The target is a putative pre-16S rRNA nuclease from Candidatus Peregrinibacteria.

Target sequence: MRLLSLDVGGKRTGVAYYDDATDIVLPLDTITHPSDEMLIEHVRALCSERNIDRVIVGLPLLPSGKEGAQSRATRAVADRLQATGIDVLLLDERYTTEALDNPDAAAACTLLRTYIERKDRGRS

Starting binder: SAELERERRRLRRKYARLMKKWLKAKKKFYRLKAEGASLRKIKRAFARVRELFAQMFEIHEQLLEVKRRQ

The predicted pose of the binder on its target:
């Protein structure tokens, strides 16, 4: 199983990768995108190139649990990715034990580790 | 084989330790930039981040090779 995670920002998106062959999370190059269209195209290319089974997208909800401008923008990207046939799962960033305040691959690694750990707990 | 599985576990433990060091080094680099530290301090901090990542990437490649041999 091969997974990709995204920490979506306005101009830059952090990316991390997981392949169960290695069973480790690897940070990838940050995507710099002038538009959502360019981000979506880059992610589609990554998914095809690496045969990604699921994309995990961090959802930056407000502390209240309600959506703001950032979470709505992130959800719009996720919806467009899903419309291209990619299996996308939104992960509430409040589930992480560490604040996602770094816009590069470190935040994307935390998202992916959180998803994997929760999935393993559900199996055991 | 049992030998390959032992090597895989050893590589994974080493990767986990490097990942923690890499994250700490990245946080230090960004902190120094935000504080307006000297260029020399910033360059040294960035070099440490790159050095740790290079070691992490090497382990990733070794894990792929171990899998190929299984």
């Amino acid at each position: 199983m091969r997974l990709l995670s995204l920490d979506v920002g306005g101009k830059r998106t952090g990316v991390a990768y997981y392949d169960d062959a290695t069973d480790i999370v690897l940070p990838l190059d940050t995507i710099t995108h002038p538009s959502d269209e360019m981000l979506i195209e880059h992610v589609r290319a990554l998914c095809s190139e690496r045969n990604i089974d699921r994309v995990i997208v961090g959802l930056p909800l407000l502390p209240s649990g309600k959506e703001g401008a950032q979470s709505r923008a992130t959800r719009a990207v996720a919806d467009r990715l899903q419309a291209t046939g990619i299996d996308v799962l939104l992960l509430d960033e409040r589930y992480t034990t560490e604040a996602l305040d770094n816009p590069d691959a470190a935040a994307a690694c935390t998202l992916l580790r959180t998803y994997i750990e929760r999935k393993d707990r559900g199996r055991s | 084989s049992a030998e390959l599985e032992r090597e895989r576990r050893r590589l994974r433990r080493k990767y986990a330790r490097l990942m923690k060091k890499w994250l700490k080094a990245k946080k230090k680099f960004y902190r120094l930039k935000a504080e307006g530290a000297s260029l020399r301090k910033i360059k040294r901090a960035f070099a440490r981040v790159r050095e740790l990542f290079a070691q992490m990437f090497e382990i990733h490649e070794q894990l792929l090779e171990v899998k190929r041999r299984q």

Every structure and binding outcome here comes from computation, and none has been measured.

## Mutant 1: L63M

Q: What happens when methionine replaces Leu63 in the binder's second helix?

A: L63M is expected to hurt badly. Leu63 rests against target Thr22 and Ile24, and with methionine the binder has no reliable docked position. This patch of loop may need leucine's compact, branched shape. The starting design remains the template, the design on which new edits are made.

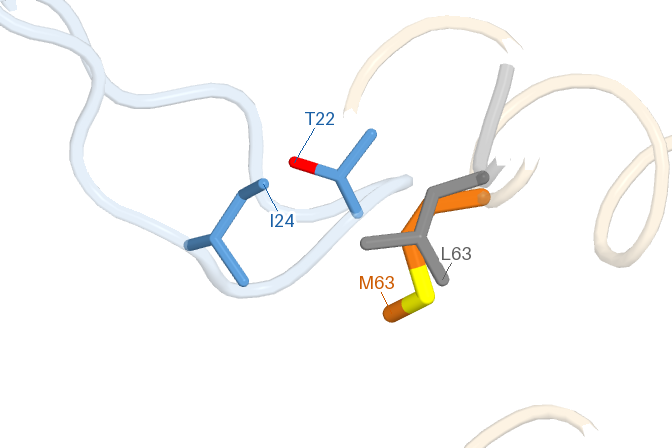
L63M beside target Thr22 and Ile24, with the old side chain in gray, the new one in orange and target residues in blue. Each close-up shows one of several predicted models, with close polar atoms joined by dashes; the text goes by what most predictions agree on, which may be fewer bonds.

## Mutant 2: L23M+L63F

Q: What about exchanging a leucine on each helix?

A: L23M+L63F is a far poorer predicted binder. In the template, Leu23 only grazes target Ala106, while Leu63 sits against target Thr22 and Ile24. The mutant cannot be placed with confidence. The bulky ring at 63 is a plausible culprit, though the two edits are not separated here.

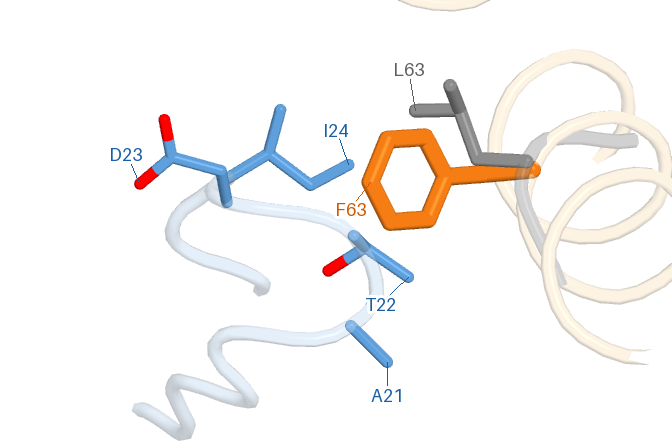
L63F, overlaid on the template's pose, with target Ala21, Thr22, Asp23 and Ile24.

## Mutant 3: K27N

Q: Does the charge on binder Lys27 matter?

A: K27N leaves predicted binding about the same. A salt bridge from the first helix to target Glu98 gives way to a glancing contact with target Asp101. The bridge seems to contribute little, as is common for charge pairs exposed to water. The template keeps lysine.

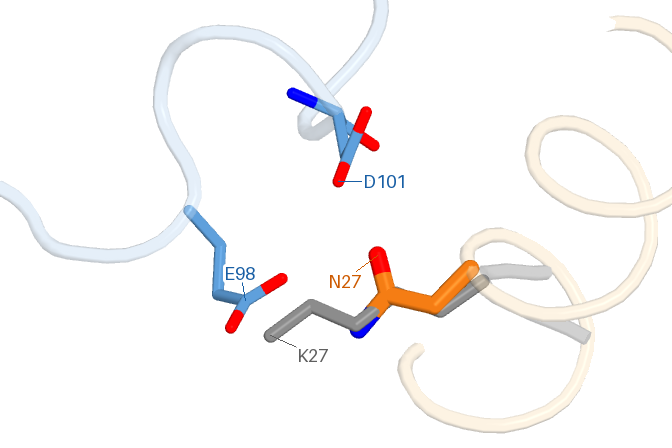
K27N with target Glu98 and Asp101.

## Mutant 4: Y15I+K27Y

Q: What if the first helix gives up one tyrosine and acquires another?

A: Y15I+K27Y is predicted to diminish binding sharply. Binder Tyr15 lies against target Ile24 and hydrogen-bonds to the backbone of target Val25, a bond that isoleucine's side chain cannot make. No convincing pose emerges. Since the binder has already tolerated losing its salt bridge to target Glu98, suspicion falls on position 15, although a large ring at 27 could also interfere.

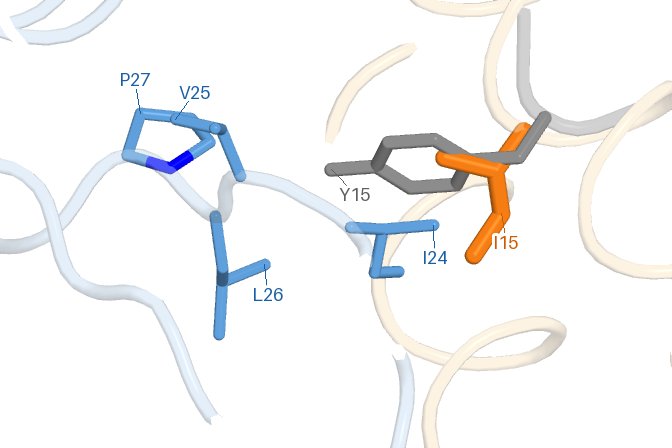
Y15I, overlaid on the template's pose, with target Ile24 through Pro27.

## Mutant 5: Y15M+Y30S

Q: How does the binder fare with methionine and serine in place of two tyrosines?

A: Y15M+Y30S is expected to hurt. Besides Tyr15's bond to the target backbone, it gives up binder Tyr30, which contacts target Asn102 and hydrogen-bonds to target Asp104. The mutant's placement is uncertain, and either loss could be responsible.

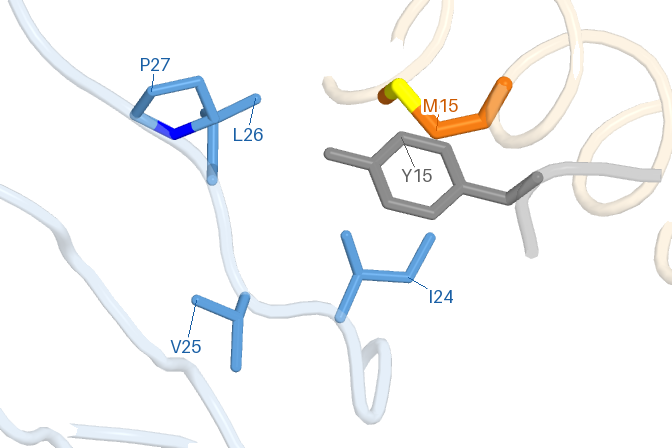
Y15M with target Ile24, Val25, Leu26 and Pro27.

## Mutant 6: R12K

Q: Does it matter which positive residue occupies binder position 12?

A: R12K is predicted to boost binding. Arginine reaches from the first helix to lie against target Asp23, form a salt bridge with it and hydrogen-bond to the backbone of target Thr22 and Asp23. Lysine keeps only the salt bridge. That suggests charge is the useful feature, but the contacts do not explain the gain. This mutant becomes the template.

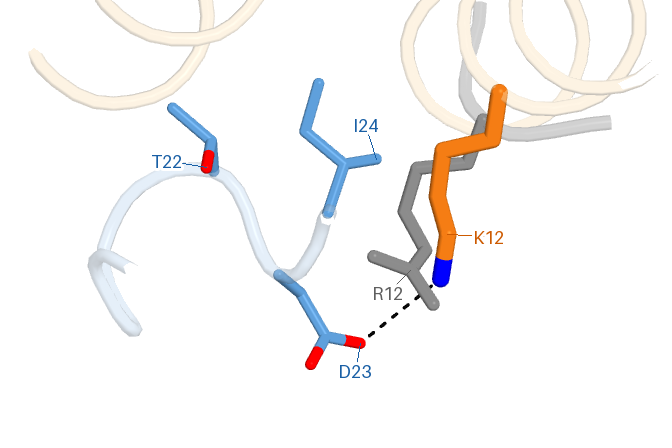
R12K with target Thr22, Asp23 and Ile24.

## Mutant 7: Y15F+H60Q

Q: What follows from removing binder Tyr15's hydroxyl and putting glutamine at 60?

A: Y15F+H60Q is a poorer predicted binder. Phe15 touches target Ile24, Val25 and Leu26 but lacks the backbone hydrogen bond. On the second helix, His60 contacts target Thr22, Ile24 and Leu26, whereas Gln60 retains only Ile24. The wider packing at 15 apparently cannot offset the combined losses.

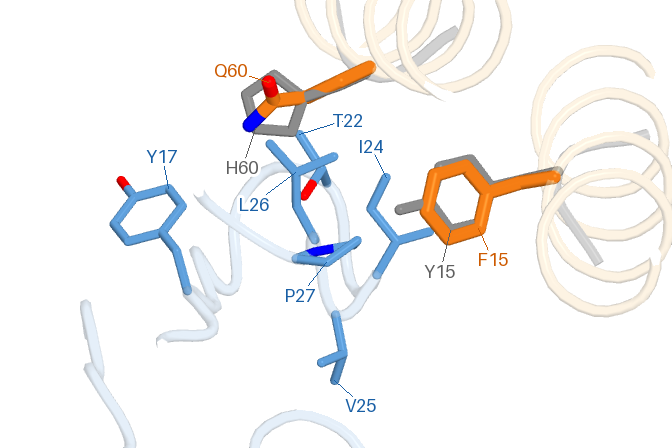
Y15F+H60Q with target Tyr17, Thr22 and Ile24 through Pro27.

## Mutant 8: R50Y

Q: What does an aromatic ring do at binder position 50?

A: R50Y is expected to make little difference. Neither arginine nor tyrosine holds a lasting contact with the target from this spot on the second helix, which probably explains the indifference. The edit is not kept.

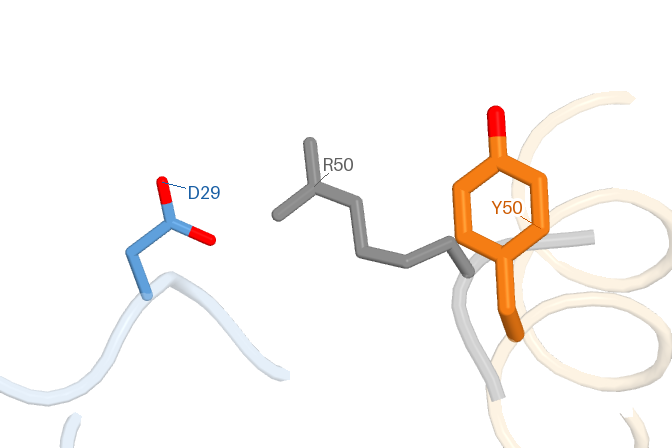
R50Y with target Asp29.

## Mutant 9: L64D

Q: Can aspartate stand in for binder Leu64?

A: L64D is predicted to diminish binding greatly. Leucine leans on target Thr22 from the second helix, and the mutant has no dependable pose. Aspartate removes a nonpolar contact and brings negative charge toward a region containing target Asp19, and both effects may count against it.

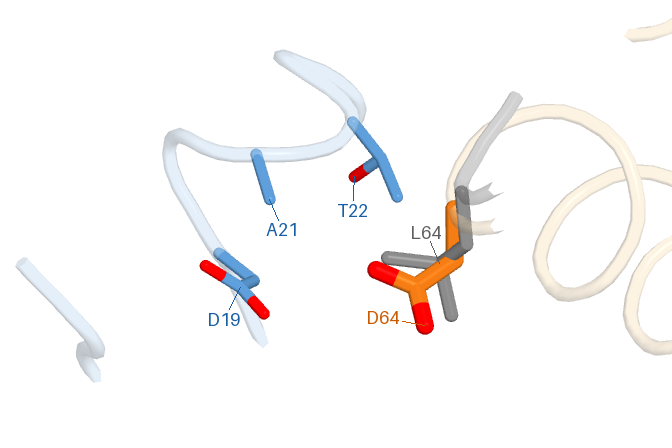
L64D with target Asp19, Ala21 and Thr22.

## Mutant 10: Y15V+K67N

Q: How do shorter side chains perform at binder positions 15 and 67?

A: Y15V+K67N is expected to hurt a great deal. Val15 still touches target Ile24 but loses the bond to target Val25. Binder position 67 trades packing against target Ala21 for a hydrogen bond to its backbone, and binder Arg50 gains a salt bridge to target Asp29. These additions do not rescue the pair, and the missing bond at 15 is again a suspect.

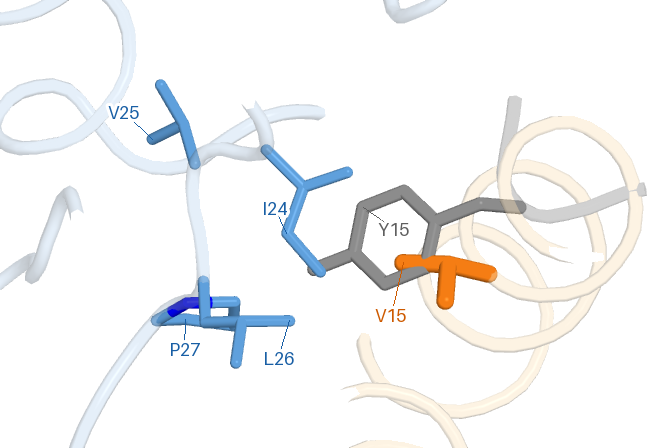
Y15V with target Ile24 through Pro27.

## Mutant 11: Y15H+L23V

Q: What about histidine at 15 and valine at 23 in the first helix?

A: Y15H+L23V is a better predicted binder. His15 preserves both of tyrosine's roles, contacting target Ile24 and hydrogen-bonding to the Val25 backbone. Binder Leu23 sits against target Ala106 in the current template, while the smaller valine only skims Ala106 and Asn102. Between the edits, binder Met19 gains contacts with target Pro27 and Cys109.

Smaller side chains may let the helix settle differently, but neither edit can take the credit alone. Both enter the template.

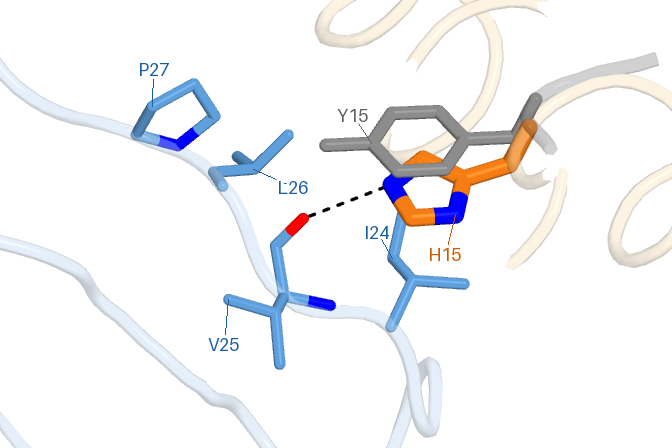
Y15H with target Ile24 through Pro27.

## Mutant 12: M56I

Q: Does branching matter at binder position 56?

A: M56I leaves predicted binding essentially unchanged. Both residues rest on target Pro27, so either nonpolar shape seems adequate. Nearby contacts appear, including binder Phe57 against target Leu26, without a clear benefit. The template retains Met56.

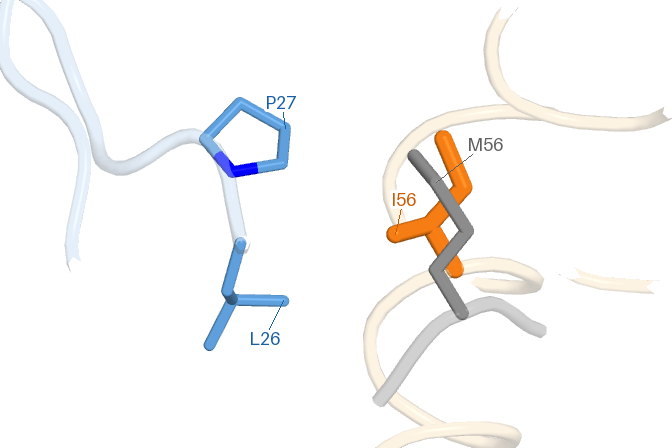
M56I with target Leu26 and Pro27.

## Mutant 13: L63F

Q: What does phenylalanine at binder position 63 do by itself?

A: L63F is a much poorer predicted binder. Where leucine fits against target Thr22 and Ile24, phenylalanine leaves no trustworthy bound arrangement. Together with L63M, this suggests that the site selects for shape as well as hydrophobicity.

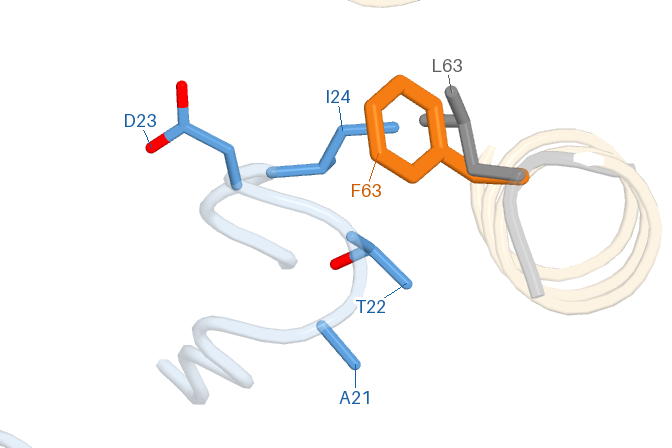
L63F with target Ala21 through Ile24.

## Mutant 14: M19E+V23Y

Q: How does the first helix respond to an acid at 19 and a ring at 23?

A: M19E+V23Y is expected to hurt severely. In the template, Met19 contacts target Pro27 and Cys109, and Val23 brushes target Asn102 and Ala106. The mutant does not dock convincingly. Glutamate may put charge against a nonpolar patch, tyrosine may crowd the interface, or both.

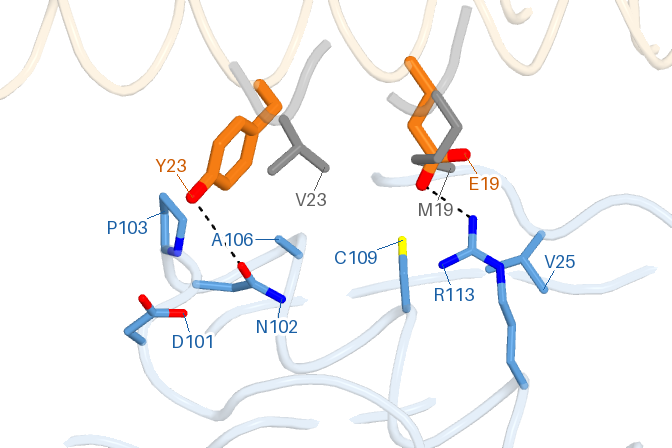
M19E+V23Y with target residues including Val25, Asn102, Ala106 and Cys109.

## Mutant 15: W22A+F53I

Q: What happens when each helix loses an aromatic ring?

A: W22A+F53I is predicted to bind about as well as the template. Binder Trp22 covers target Pro27, Ala105 and Ala106, and alanine keeps none of these contacts. Ile53 takes over phenylalanine's contact with target Pro27. Meanwhile, binder Phe57 picks up target Leu26 and Leu28, which may compensate for the missing tryptophan. Neither edit is carried forward.

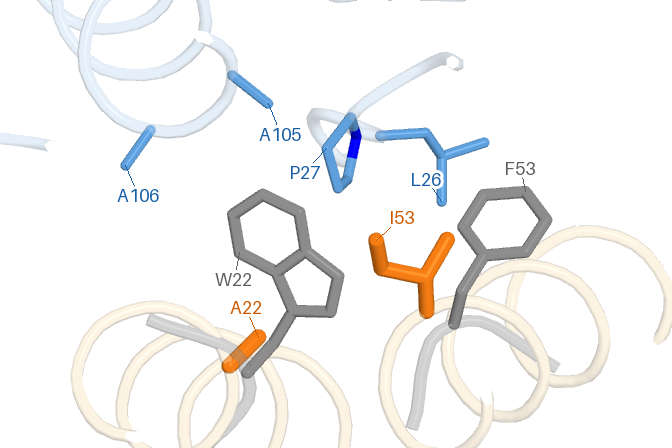
W22A+F53I with target Leu26, Pro27, Ala105 and Ala106.

## Mutant 16: K26N+F53V

Q: What comes of pairing asparagine at binder position 26 with valine at 53?

A: K26N+F53V is expected to help. Lys26 lies against target Pro103, whereas Asn26 hydrogen-bonds to its backbone. Val53 keeps only a trace of phenylalanine's contact with target Pro27, but binder Phe57 now meets target Leu26 and Leu28, and binder His60 hydrogen-bonds to target Thr22.

A short amide suits exposed backbone, and less bulk at 53 may let its neighbors engage, though the contributions cannot be separated. Both edits join the template.

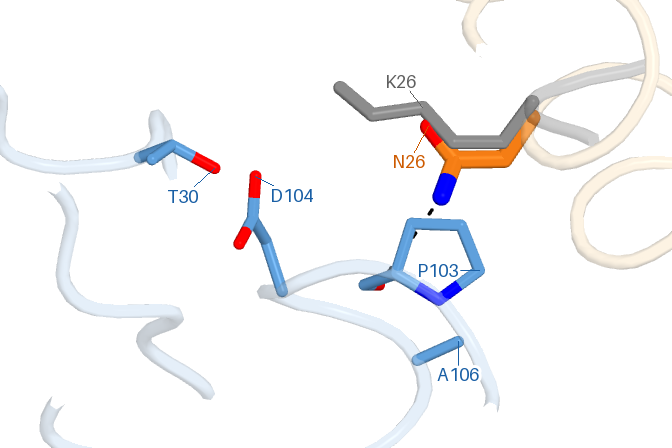
K26N with target Thr30, Pro103, Asp104 and Ala106.

## Mutant 17: V53E+I59T

Q: How do polar residues fare at 53 and 59 on the second helix?

A: V53E+I59T is expected to be roughly neutral. Val53 and Ile59 make only faint contact with target Pro27 and Ile24, respectively. Glu53 ends up near the like charge of target Asp29, and Thr59 has no consistent partner. Both positions may be peripheral enough to absorb these changes. The template stays as it is.

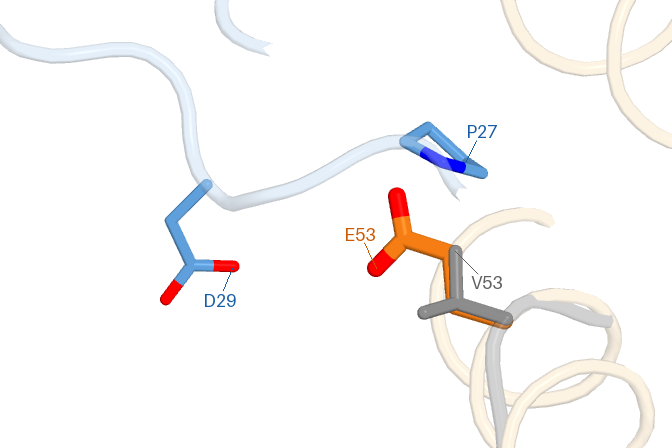
V53E with target Pro27 and Asp29.

## Mutant 18: H60F

Q: What if a nonpolar ring replaces binder His60?

A: H60F has little effect on predicted binding. Histidine contacts target Asp19, Thr22 and Leu26 and hydrogen-bonds to Thr22. Phenylalanine loses the bond but extends its packing to target Tyr17 and Ile24, possibly an even trade. His60 stays.

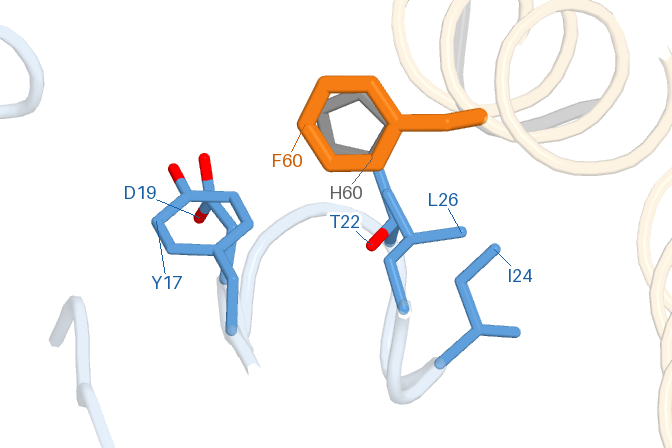
H60F with target Tyr17, Asp19, Thr22, Ile24 and Leu26.

## Mutant 19: H60N

Q: How does a small amide compare at the same position?

A: H60N is a comparable predicted binder. Asparagine keeps the hydrogen bond to target Thr22 and the contact with Leu26, exchanging target Asp19 for Ile24. This site appears to accept several ways of covering the loop. The template is unchanged.

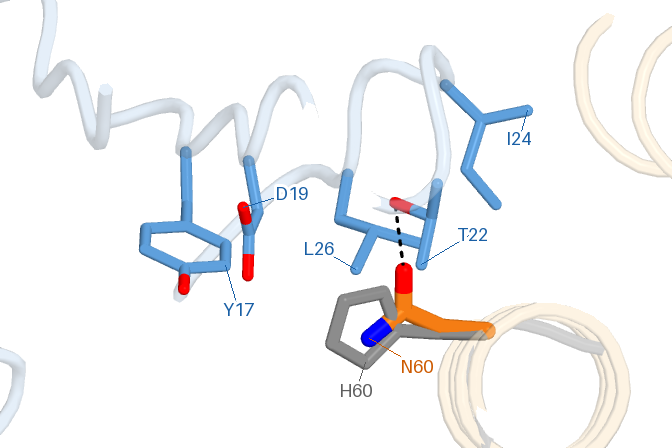
H60N with target Tyr17, Asp19, Thr22, Ile24 and Leu26.

## What this target wants from a binder

The best design is mutant 16, which carries R12K+Y15H+L23V+K26N+F53V and is a far better predicted binder than the start.

Its sequence: SAELERERRRLKRKHARLMKKWVKANKKFYRLKAEGASLRKIKRAFARVRELVAQMFEIHEQLLEVKRRQ

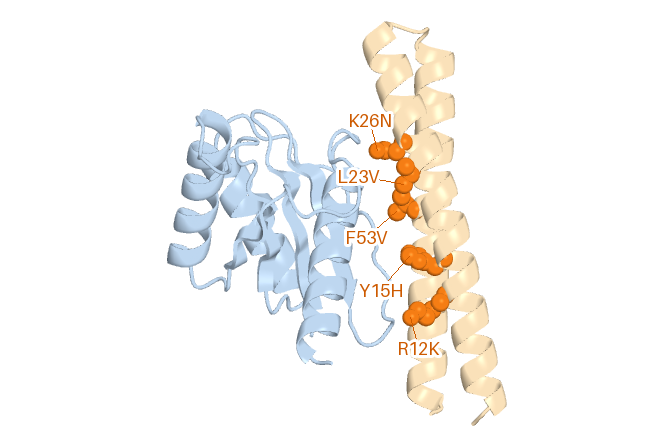
The final complex, with the target in pale blue, the binder in pale orange and side chains that differ from the start as orange spheres.

The predictions favor two helices that cover the target loop from Ala21 to Leu28. On the second helix, they prefer leucine at 63, against target Thr22 and Ile24, and at 64, against Thr22. Nonpolar binder residues Met56 and Phe57 continue that surface over target Leu26, Pro27 and Leu28. Binder position 60 is more permissive, accepting histidine, phenylalanine or asparagine.

On the first helix, they favor lysine at 12, facing target Asp23, and a residue at 15 that both contacts target Ile24 and hydrogen-bonds to the Val25 backbone, as histidine and tyrosine do. This helix also reaches a second target region. Binder Met19 and Trp22 supply nonpolar contacts around target Ala105, Ala106 and Cys109, although Trp22 is dispensable alongside F53I. Binder Asn26, Lys27 and Tyr30 hydrogen-bond to the target loop from Asn102 to Asp104. Valines at binder positions 23 and 53 belong to favored pairs, but their individual value is unknown.

The clearest predicted liabilities in the binder are methionine or phenylalanine at 63 and aspartate at 64. With less certainty, because the evidence comes from paired edits, the predictions also discourage giving up the hydrogen bond at 15 or combining an acid at 19 with a bulky ring at 23.